# A helical minibinder against a bacterial hydrogenase maturation protease

The surface this binder covers on the hydrogenase maturation protease has three parts: a proline and a glutamate at the start of a helix, a stretch rich in small residues where a loop turns helical, and a helical patch of tyrosines and leucine.

The target sequence: MILIIAYGNSLRRDDGAGLVLAEVLERVWKDRRLEVHLESVHQLTPELAETIAGEQVSAVVFVDTRVVDPGVDNLKVQTRPLPPPENPSASMGHHVSPEVLMAYARYLYHKTPPAWLVTAPGVDFDHGEGLSQVALHALSGVPDFLRSLPCDWPLGPSRE

The starting binder, 63 residues long: MSERLTAEQREQLRKLLRKALEKLRAAEKRRAEGGGDPERIERIIAFWEKLIEVIRQQLRSRQ

The two are predicted to dock like this:
């Protein structure tokens, strides 16, 4: 099963772009007959580590908005693998990030599924609903984004 | 589990433990006040209780 964890505030324009991107990814993977579960939240919270550690979880895909300057930055959906989970540290008590959640999953539940961060570009973070043209255009590129990745991504090459 | 913690690692875990205790007390207060999703608040409490338990066990293994 692919676990998608999307986070952001849909009442802050493009801060909701990751939530929309995650819905698109969920739909694509379900159409491919893959098992997918989408968790959409306003912000990451530490108890999500137990969900990440579920026996059925084969990969984790975190989905967020990336703040960009449209004059200079890449305006496409991007992904990167998360690094190996770190040992617990004092800073983990103050801030919850994808890396912190993976560290908790390892420390508390001894589970280290492969994990990725996927980001949509955002340029408008004012109050309000709806996405900018930059964010919408990036989302229209999701089919090309997925074609640029291995066909079994995010499940990894050993899944064939 | 049997690996020796460095002095810095122990100090980081003690700091995290203090923060986890603070977070647990805040979550317990919210549970007592009501107004939120009770199932969600119980999951938050269970998370901090588990983290506290694991840290304490690891620190005790040093004697």
């Amino acid at each position: 099963m692919i676990l998608i964890i999307a986070y952001g505030n849909s009442l802050r324009r493009d801060d909701g772009a990751g939530l929309v991107l995650a819905e698109v990814l969920e739909r694509v993977w379900k159409d491919r007959r893959l098992e997918v579960h989408l968790e959409s939240v306003h912000q990451l919270t530490p108890e999500l580590a137990e969900t990440i550690a579920g026996e059925q979880v084969s990969a984790v895909v975190f989905v967020d908005t990336r703040v960009v300057d449209p004059g200079v930055d890449n305006l496409k959906v991007q992904t990167r693998p998360l690094p190996p989970p770190e040992n617990p540290s004092a800073s983990m008590g103050h801030h919850v990030s994808p890396e912190v959640l993976m560290a908790y999953a390892r420390y508390l539940y001894h589970k280290t599924p492969p994990a990725w961060l996927v980001t949509a570009p955002g340029v408008d973070f004012d109050h309000g609903e709806g996405l900018s043209q930059v964010a919408l255009h990036a989302l229209s590129g999701v089919p090309d984004f997925l074609r640029s990745l291995p066909c079994d991504w995010p499940l990894g090459p050993s899944r064939e | 589990m049997s690996e020796r913690l460095t002095a810095e690692q122990r100090e980081q875990l003690r700091k995290l433990l203090r923060k986890a205790l603070e977070k647990l007390r805040a979550a317990e207060k919210r549970r007592a006040e009501g107004g939120g999703d009770p199932e969600r608040i119980e999951r938050i409490i269970a998370f901090w209780e588990k983290l506290i338990e694991v840290i304490r066990q690891q620190l005790r293994s040093r004697q």

All structures here are computer models, and every effect on binding is predicted from them rather than measured.

The binder's first helix lies along target residues Pro88 to His94. Its second covers target Pro46 and Glu47, along with Tyr104, Tyr107 and Leu108. Every replacement is in the binder, and each candidate is made from, and compared with, the best design so far.

## The loop and the tyrosine patch

True or false: Leu13Phe is predicted to cost the binder some of its binding.

True, and the loss is large. Leu13, in the binder's first helix, rests against target Pro88. With phenylalanine there, no reliable bound arrangement emerges. Both side chains are hydrophobic, so the ring's bulk or shape is the likely difficulty.

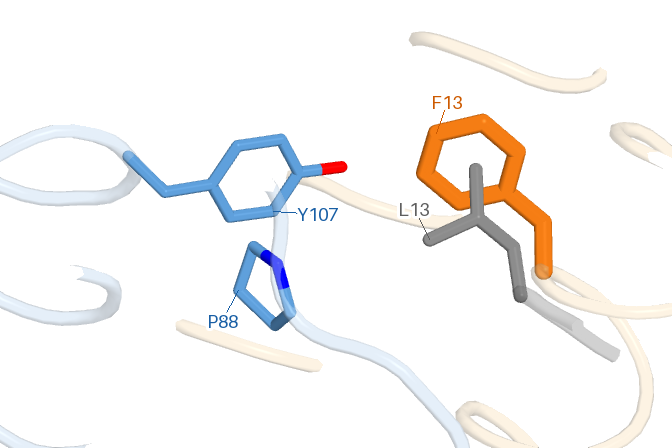
Leu13Phe near target Pro88 and Tyr107, with the old side chain gray, the new one orange and target residues blue. Only one of the repeated predictions is pictured each time, with dashes for its possible hydrogen bonds; some don't hold up in repeat predictions, and the text doesn't count them.

Suppose the bar is to match the best design so far. Does Arg43Met clear it?

No, its predicted binding falls far short. Binder Arg43, in the second helix, only grazes target Glu47, yet the methionine candidate cannot be placed with confidence. So light a contact hardly explains the result, though losing a positive charge near the glutamate may matter.

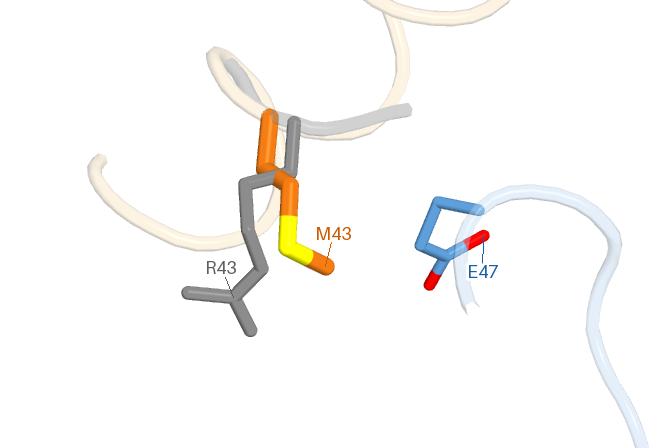
Arg43Met beside target Glu47, overlaid on the earlier design's pose.

Do Lys19Arg and Phe47Tyr together do anything to binding at all?

Yes, they greatly weaken it in the prediction, leaving no dependable pose. Binder Lys19 lies against target Gly93 and His94, while binder Phe47 sits among target Pro46, Glu47, Tyr104 and Leu108. Burying a hydroxyl there could be costly, but either replacement may be responsible.

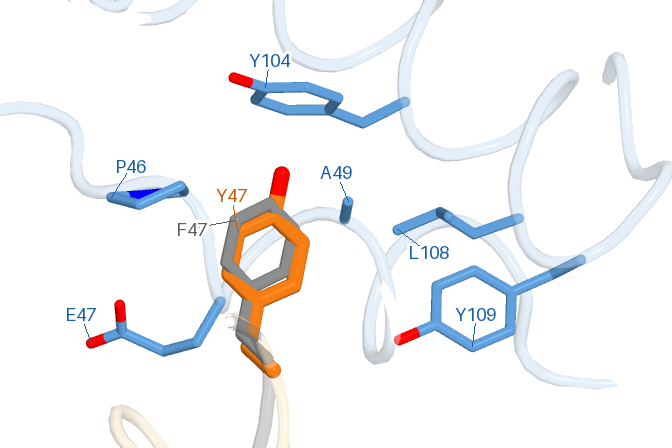
Phe47Tyr among target Pro46, Glu47, Tyr104 and Leu108, overlaid on the earlier pose.

Does Leu16Val leave binding unchanged?

No, predicted binding drops sharply. Leu16 reaches from the binder's first helix to target Ser89 and Met92, whereas the valine candidate has no convincing placement. Valine is shorter and branches next to the backbone, so it may both fill the space poorly and suit the helix less.

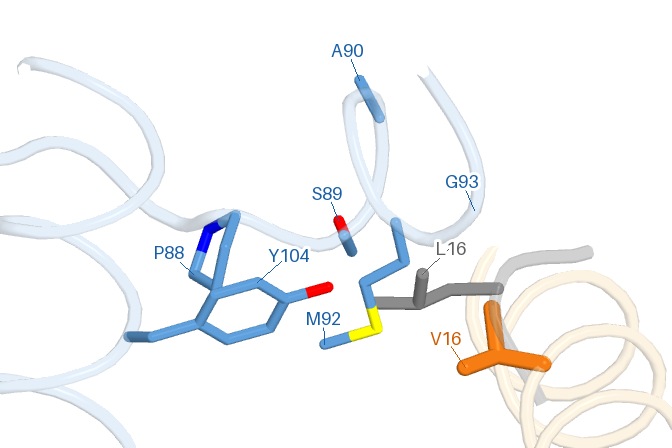
Leu16Val near target Pro88, Ser89 and Met92.

True or false: Phe47Ala would lower the expected binding.

True, by a wide margin. Alanine removes the ring that spans from target Pro46 and Glu47 to Tyr104 and Leu108, and the modelled complex becomes uncertain. This suggests that the ring anchors the second helix across two parts of the site.

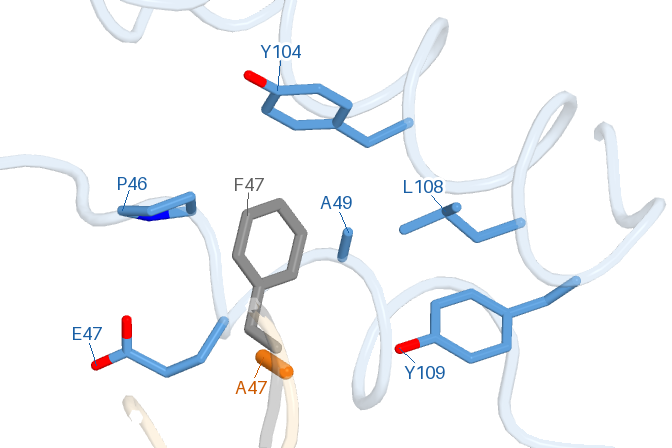
Phe47Ala overlaid on the earlier pose, with target Pro46, Glu47, Tyr104 and Leu108.

Is a candidate with Leu16Met and Lys50Arg at least as good as the best design so far?

No, its computed binding falls short. Binder Met16 touches target Pro88, Ser89 and Ala90, where leucine touches Ser89 and Met92. Binder Arg50 keeps lysine's contact with target Leu108 and adds a hydrogen bond to its backbone, and binder Ile44 meets target Glu47. However, binder Gln12 and Leu13 lose their hold on target Pro88 through Ala90, which may outweigh those gains. Neither replacement can be blamed alone, and the starting design stays.

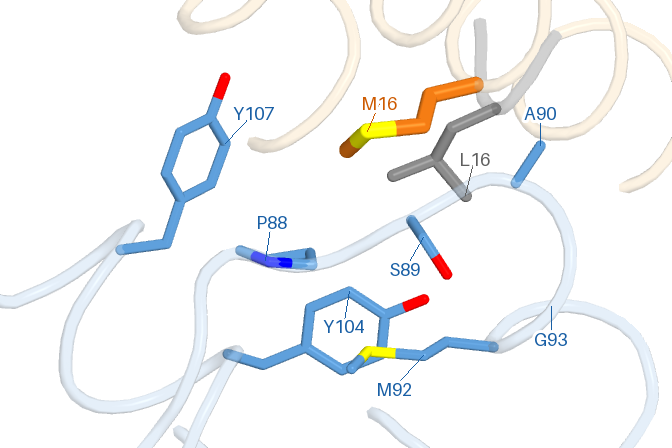
Leu16Met near target Pro88, Ser89, Ala90 and Met92.

## Around target Gly93, Pro46 and Glu47

Does Lys19Phe have any effect on binding?

Yes, it strengthens predicted binding and is carried forward. Phenylalanine lies against target Gly93 and His94, just as lysine does. Glycine leaves its backbone exposed, and a flat ring plausibly covers that surface better than a flexible, charged chain. The gain comes even though binder Leu16 leaves target Met92 and binder Gln58 loses its hydrogen bond to target Tyr107.

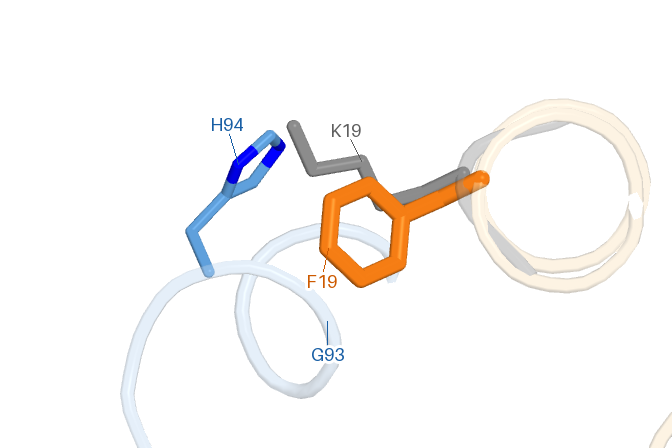
Lys19Phe beside target Gly93 and His94.

Is binding the same after Trp48Tyr?

No, it is predicted to rise, and this becomes the best design so far. Binder Trp48 presses against target Pro46, which tyrosine merely brushes. Elsewhere, binder Arg40 gains a salt bridge to target Glu47, and binder Gln58 recovers its hydrogen bond to target Tyr107. The smaller ring may let the second helix settle more favorably.

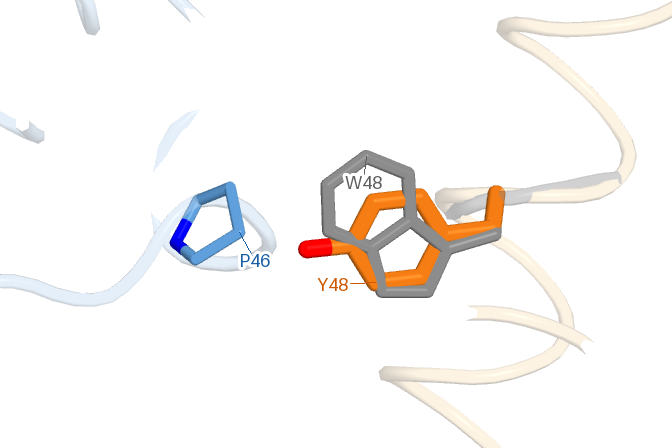
Trp48Tyr beside target Pro46.

True or false: Gln12Met with Arg43Lys would cost some predicted binding.

True, a great deal, and no trustworthy pose remains. Binder Gln12 touches target Ser89 and hydrogen-bonds to the backbone of Ala90, a bond methionine is ill suited to make. Binder Arg43 now rests on target Glu47, and lysine keeps its charge but not its broad, flat tip. Either loss could contribute.

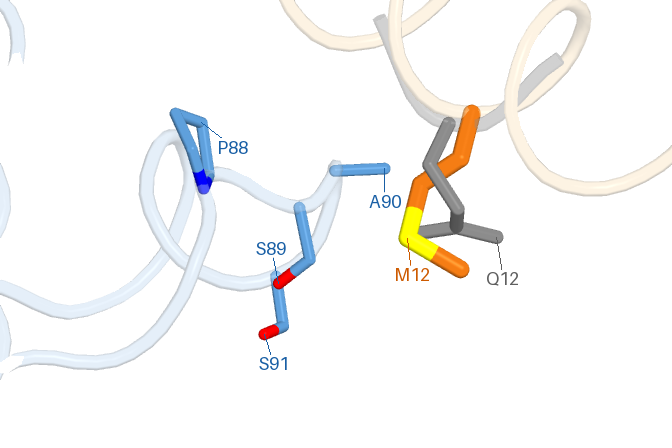
Gln12Met near target Ser89 and Ala90, overlaid on the earlier pose.

Does Arg40Gln meet the standard of the best design so far?

Yes, it roughly matches it in predicted binding, though it is not carried forward. The salt bridge to target Glu47 gives way to hydrogen bonds with target Thr45 and Glu47, while the binder's first helix loses some contacts and gains another. That salt bridge appears replaceable.

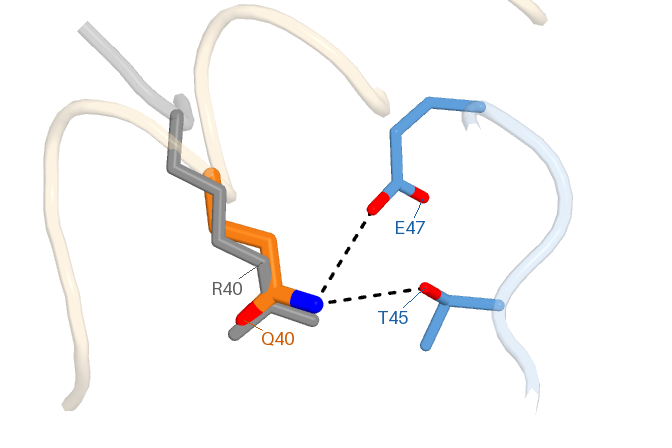
Arg40Gln beside target Thr45 and Glu47.

## The hydrophobic center and its borders

Do Phe19Asp and Phe47Lys together make any difference?

Yes, they severely weaken predicted binding, and the binder's position becomes uncertain. One ring covers target Gly93 and His94, and the other sits among target Pro46, Glu47, Tyr104 and Leu108. Charged groups are costly to pull out of water, which probably makes them poor substitutes, although their effects cannot be separated here.

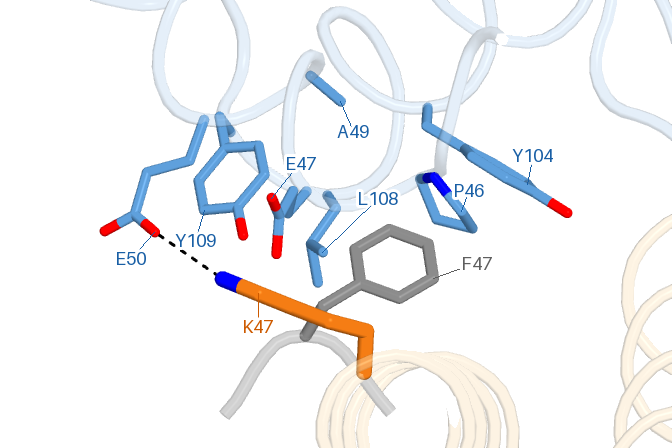
Phe47Lys among target Pro46, Glu47, Tyr104 and Leu108.

Does Lys15Gln leave binding unchanged?

Yes, the prediction is about the same, and lysine stays. Both side chains reach from the binder's first helix to target Ala90, so this contact does not seem to need a charge.

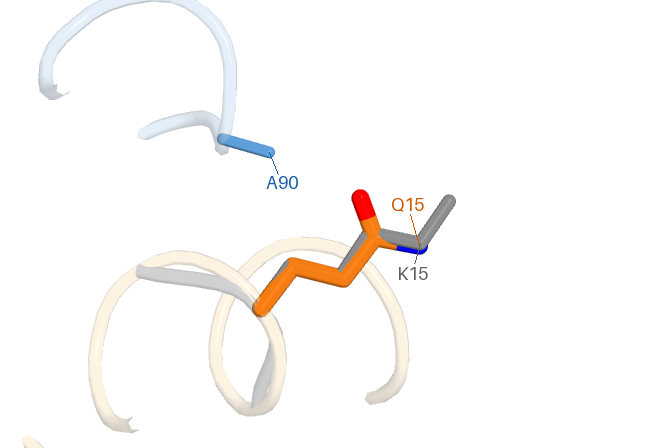
Lys15Gln beside target Ala90.

True or false: pairing Arg40Gln with Val54Gln would reduce modelled binding.

True, it falls steeply, with no credible bound arrangement. Giving up binder Arg40's salt bridge to target Glu47 is about neutral alone, which points to Val54Gln or to the combination. Binder Val54 nestles against target Tyr107 and Leu108, where a longer, polar side chain probably fits badly.

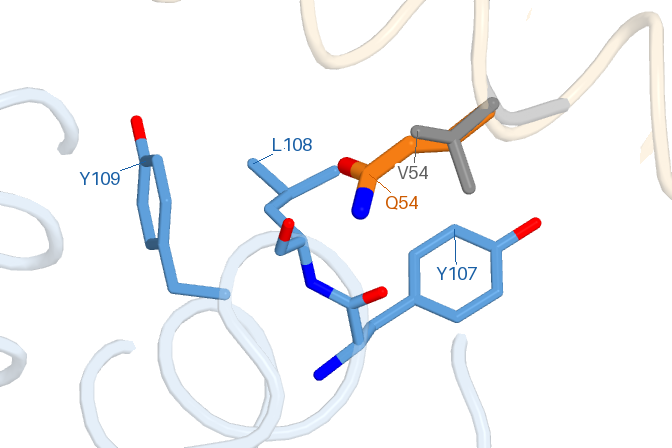
Val54Gln near target Tyr107, Leu108 and Tyr109, overlaid on the earlier pose.

With the best design so far as the bar, does Ile44Lys plus Phe47Trp clear it?

No, predicted binding falls short, and the binder takes a different pose. Binder Ile44 touches target Glu47, but Lys44 forms a salt bridge with target Glu23. Binder Trp47 leaves phenylalanine's pocket for target Ser10, Leu19, Val20 and Leu131. The larger ring, the new charge or both may drive the move.

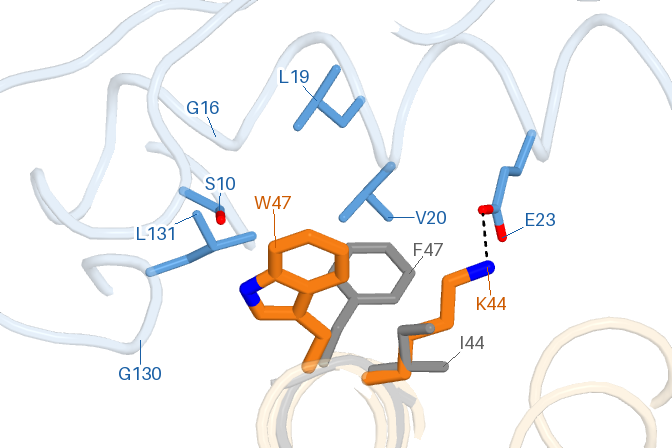
Phe47Trp and Ile44Lys near target Leu19, Val20, Glu23 and Leu131, with the old binder overlaid on the new pose.

Does Phe47Ile do anything to binding?

Yes, it is predicted to weaken it greatly. The contacts with target Pro46, Glu47, Tyr104 and Leu108 give way to an unresolved placement. Since alanine and isoleucine both fare poorly, being nonpolar seems insufficient, and the pocket probably favors phenylalanine's reach and flatness.

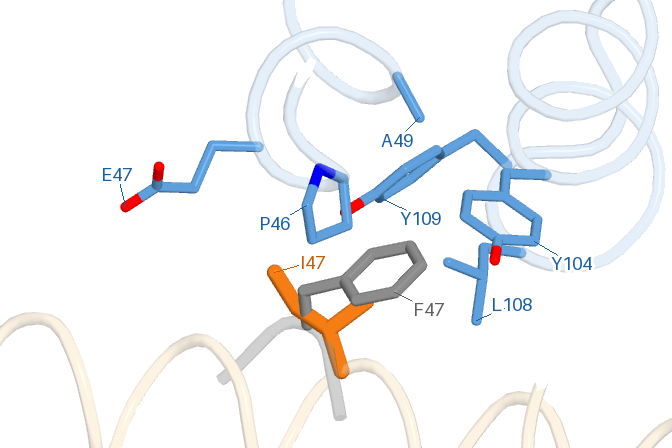
Phe47Ile among target Pro46, Glu47, Tyr104 and Leu108.

## From target Tyr107 to the loop

Do Ala7Pro and Gln58Asp together leave binding where it is?

No, predicted binding goes up, and both are carried forward. Binder position 7 makes no lasting target contact with either residue, though proline can suit the start of a helix. Binder Asp58, like glutamine, touches and hydrogen-bonds to target Tyr107, and its carboxylate may be a better acceptor. The unchanged contacts do not explain the gain or show which replacement supplies it.

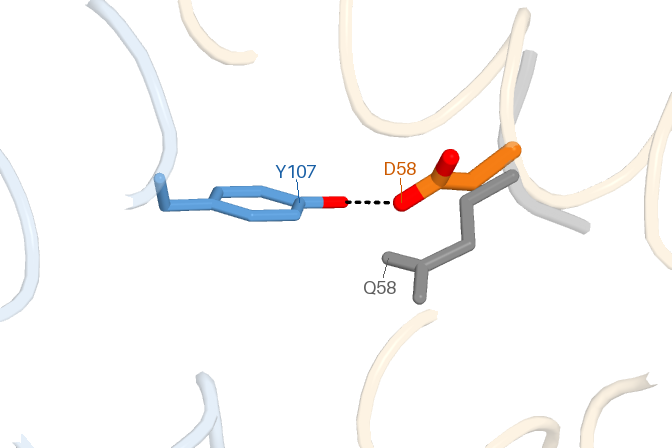
Gln58Asp beside target Tyr107.

True or false: Leu13Phe with Phe47Tyr would cost this design some expected binding.

True, the loss is large and no pose is well supported. Binder Leu13 rests on target Pro88, and binder Phe47 fills its pocket beside target Tyr104. Leu13Phe alone is very damaging in the starting design, so it could account for this result whatever tyrosine does.

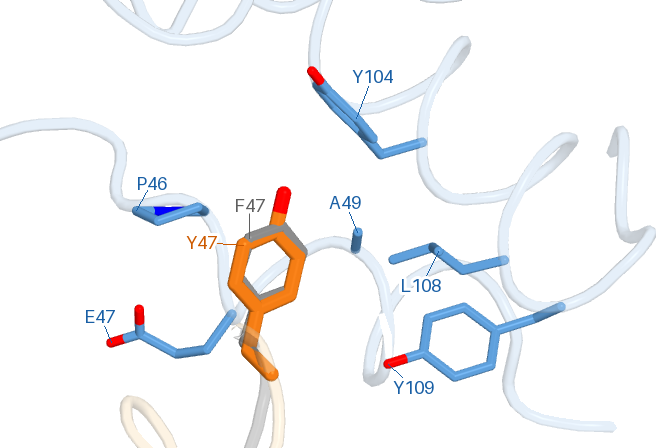
Phe47Tyr among target Pro46, Glu47, Tyr104 and Leu108.

Does Gln12Tyr at least equal the best design so far?

No, its predicted binding is weaker. Glutamine touches target Ser89 and bonds to the Ala90 backbone. Tyrosine spreads over target Pro88, Ser89, Ala90 and Met92, hydrogen-bonding to the backbones of Ser89 and Met92, and binder Tyr48 meets target Pro46. Yet binder Lys15, Leu16 and Lys50 lose target Ala90, Ser89 and Tyr109, respectively. The ring may gain its contacts at the expense of the wider fit.

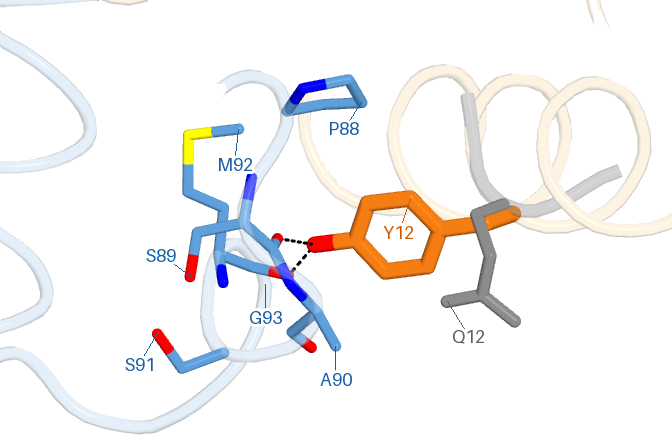
Gln12Tyr near target Pro88, Ser89, Ala90 and Met92.

Does Lys15Arg affect binding at all?

Not really, it is predicted to be about neutral, and lysine stays. Arginine touches target Ala90 as lysine and glutamine do, suggesting that several long, polar side chains serve equally well.

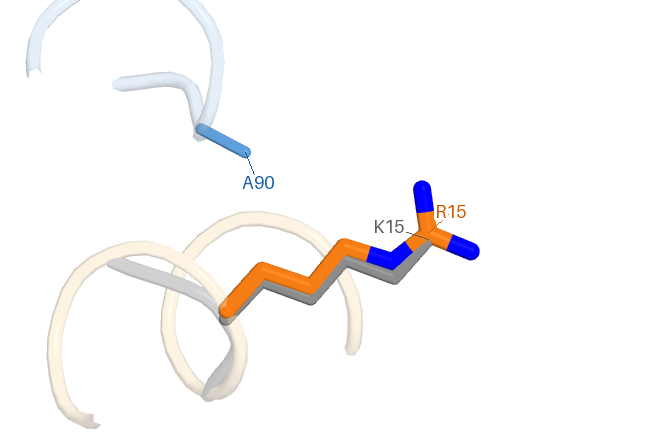
Lys15Arg beside target Ala90.

## The whole interface

The best design overall carries Ala7Pro, Lys19Phe, Trp48Tyr and Gln58Asp. Its interface is confidently modelled, and its predicted binding is far better than that of the starting design.

Its sequence: MSERLTPEQREQLRKLLRFALEKLRAAEKRRAEGGGDPERIERIIAFYEKLIEVIRQDLRSRQ

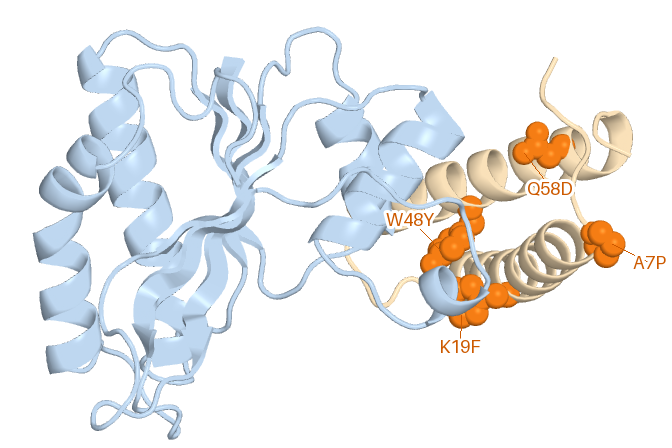
The final complex, with the target pale blue, the binder pale orange and side chains that differ from the start as orange spheres.

On the binder's second helix, the predictions favor phenylalanine at position 47, between target Pro46 and the tyrosine patch, and compact, nonpolar valine at 54. Binder Leu51 and Ile55 also cover that patch, though neither is varied. Near target Pro46 and Glu47, the binder fares best with arginine at 43 and tyrosine at 48. Binder Asp58 hydrogen-bonds to target Tyr107, but its benefit is seen only together with binder Pro7.

On the first helix, the predictions favor phenylalanine at 19 over target Gly93, leucines at 13 and 16 against the target loop, and glutamine at 12 bonded to the backbone of target Ala90. Binder positions 15 and 40 tolerate the long, polar alternatives tried.

The predictions argue against bulky rings at binder positions 12 and 13, shortening 16, removing the charge at 43 or the ring at 47, and probably a polar side chain at 54. They favor a good fit of both helices together over extra contacts from any one residue.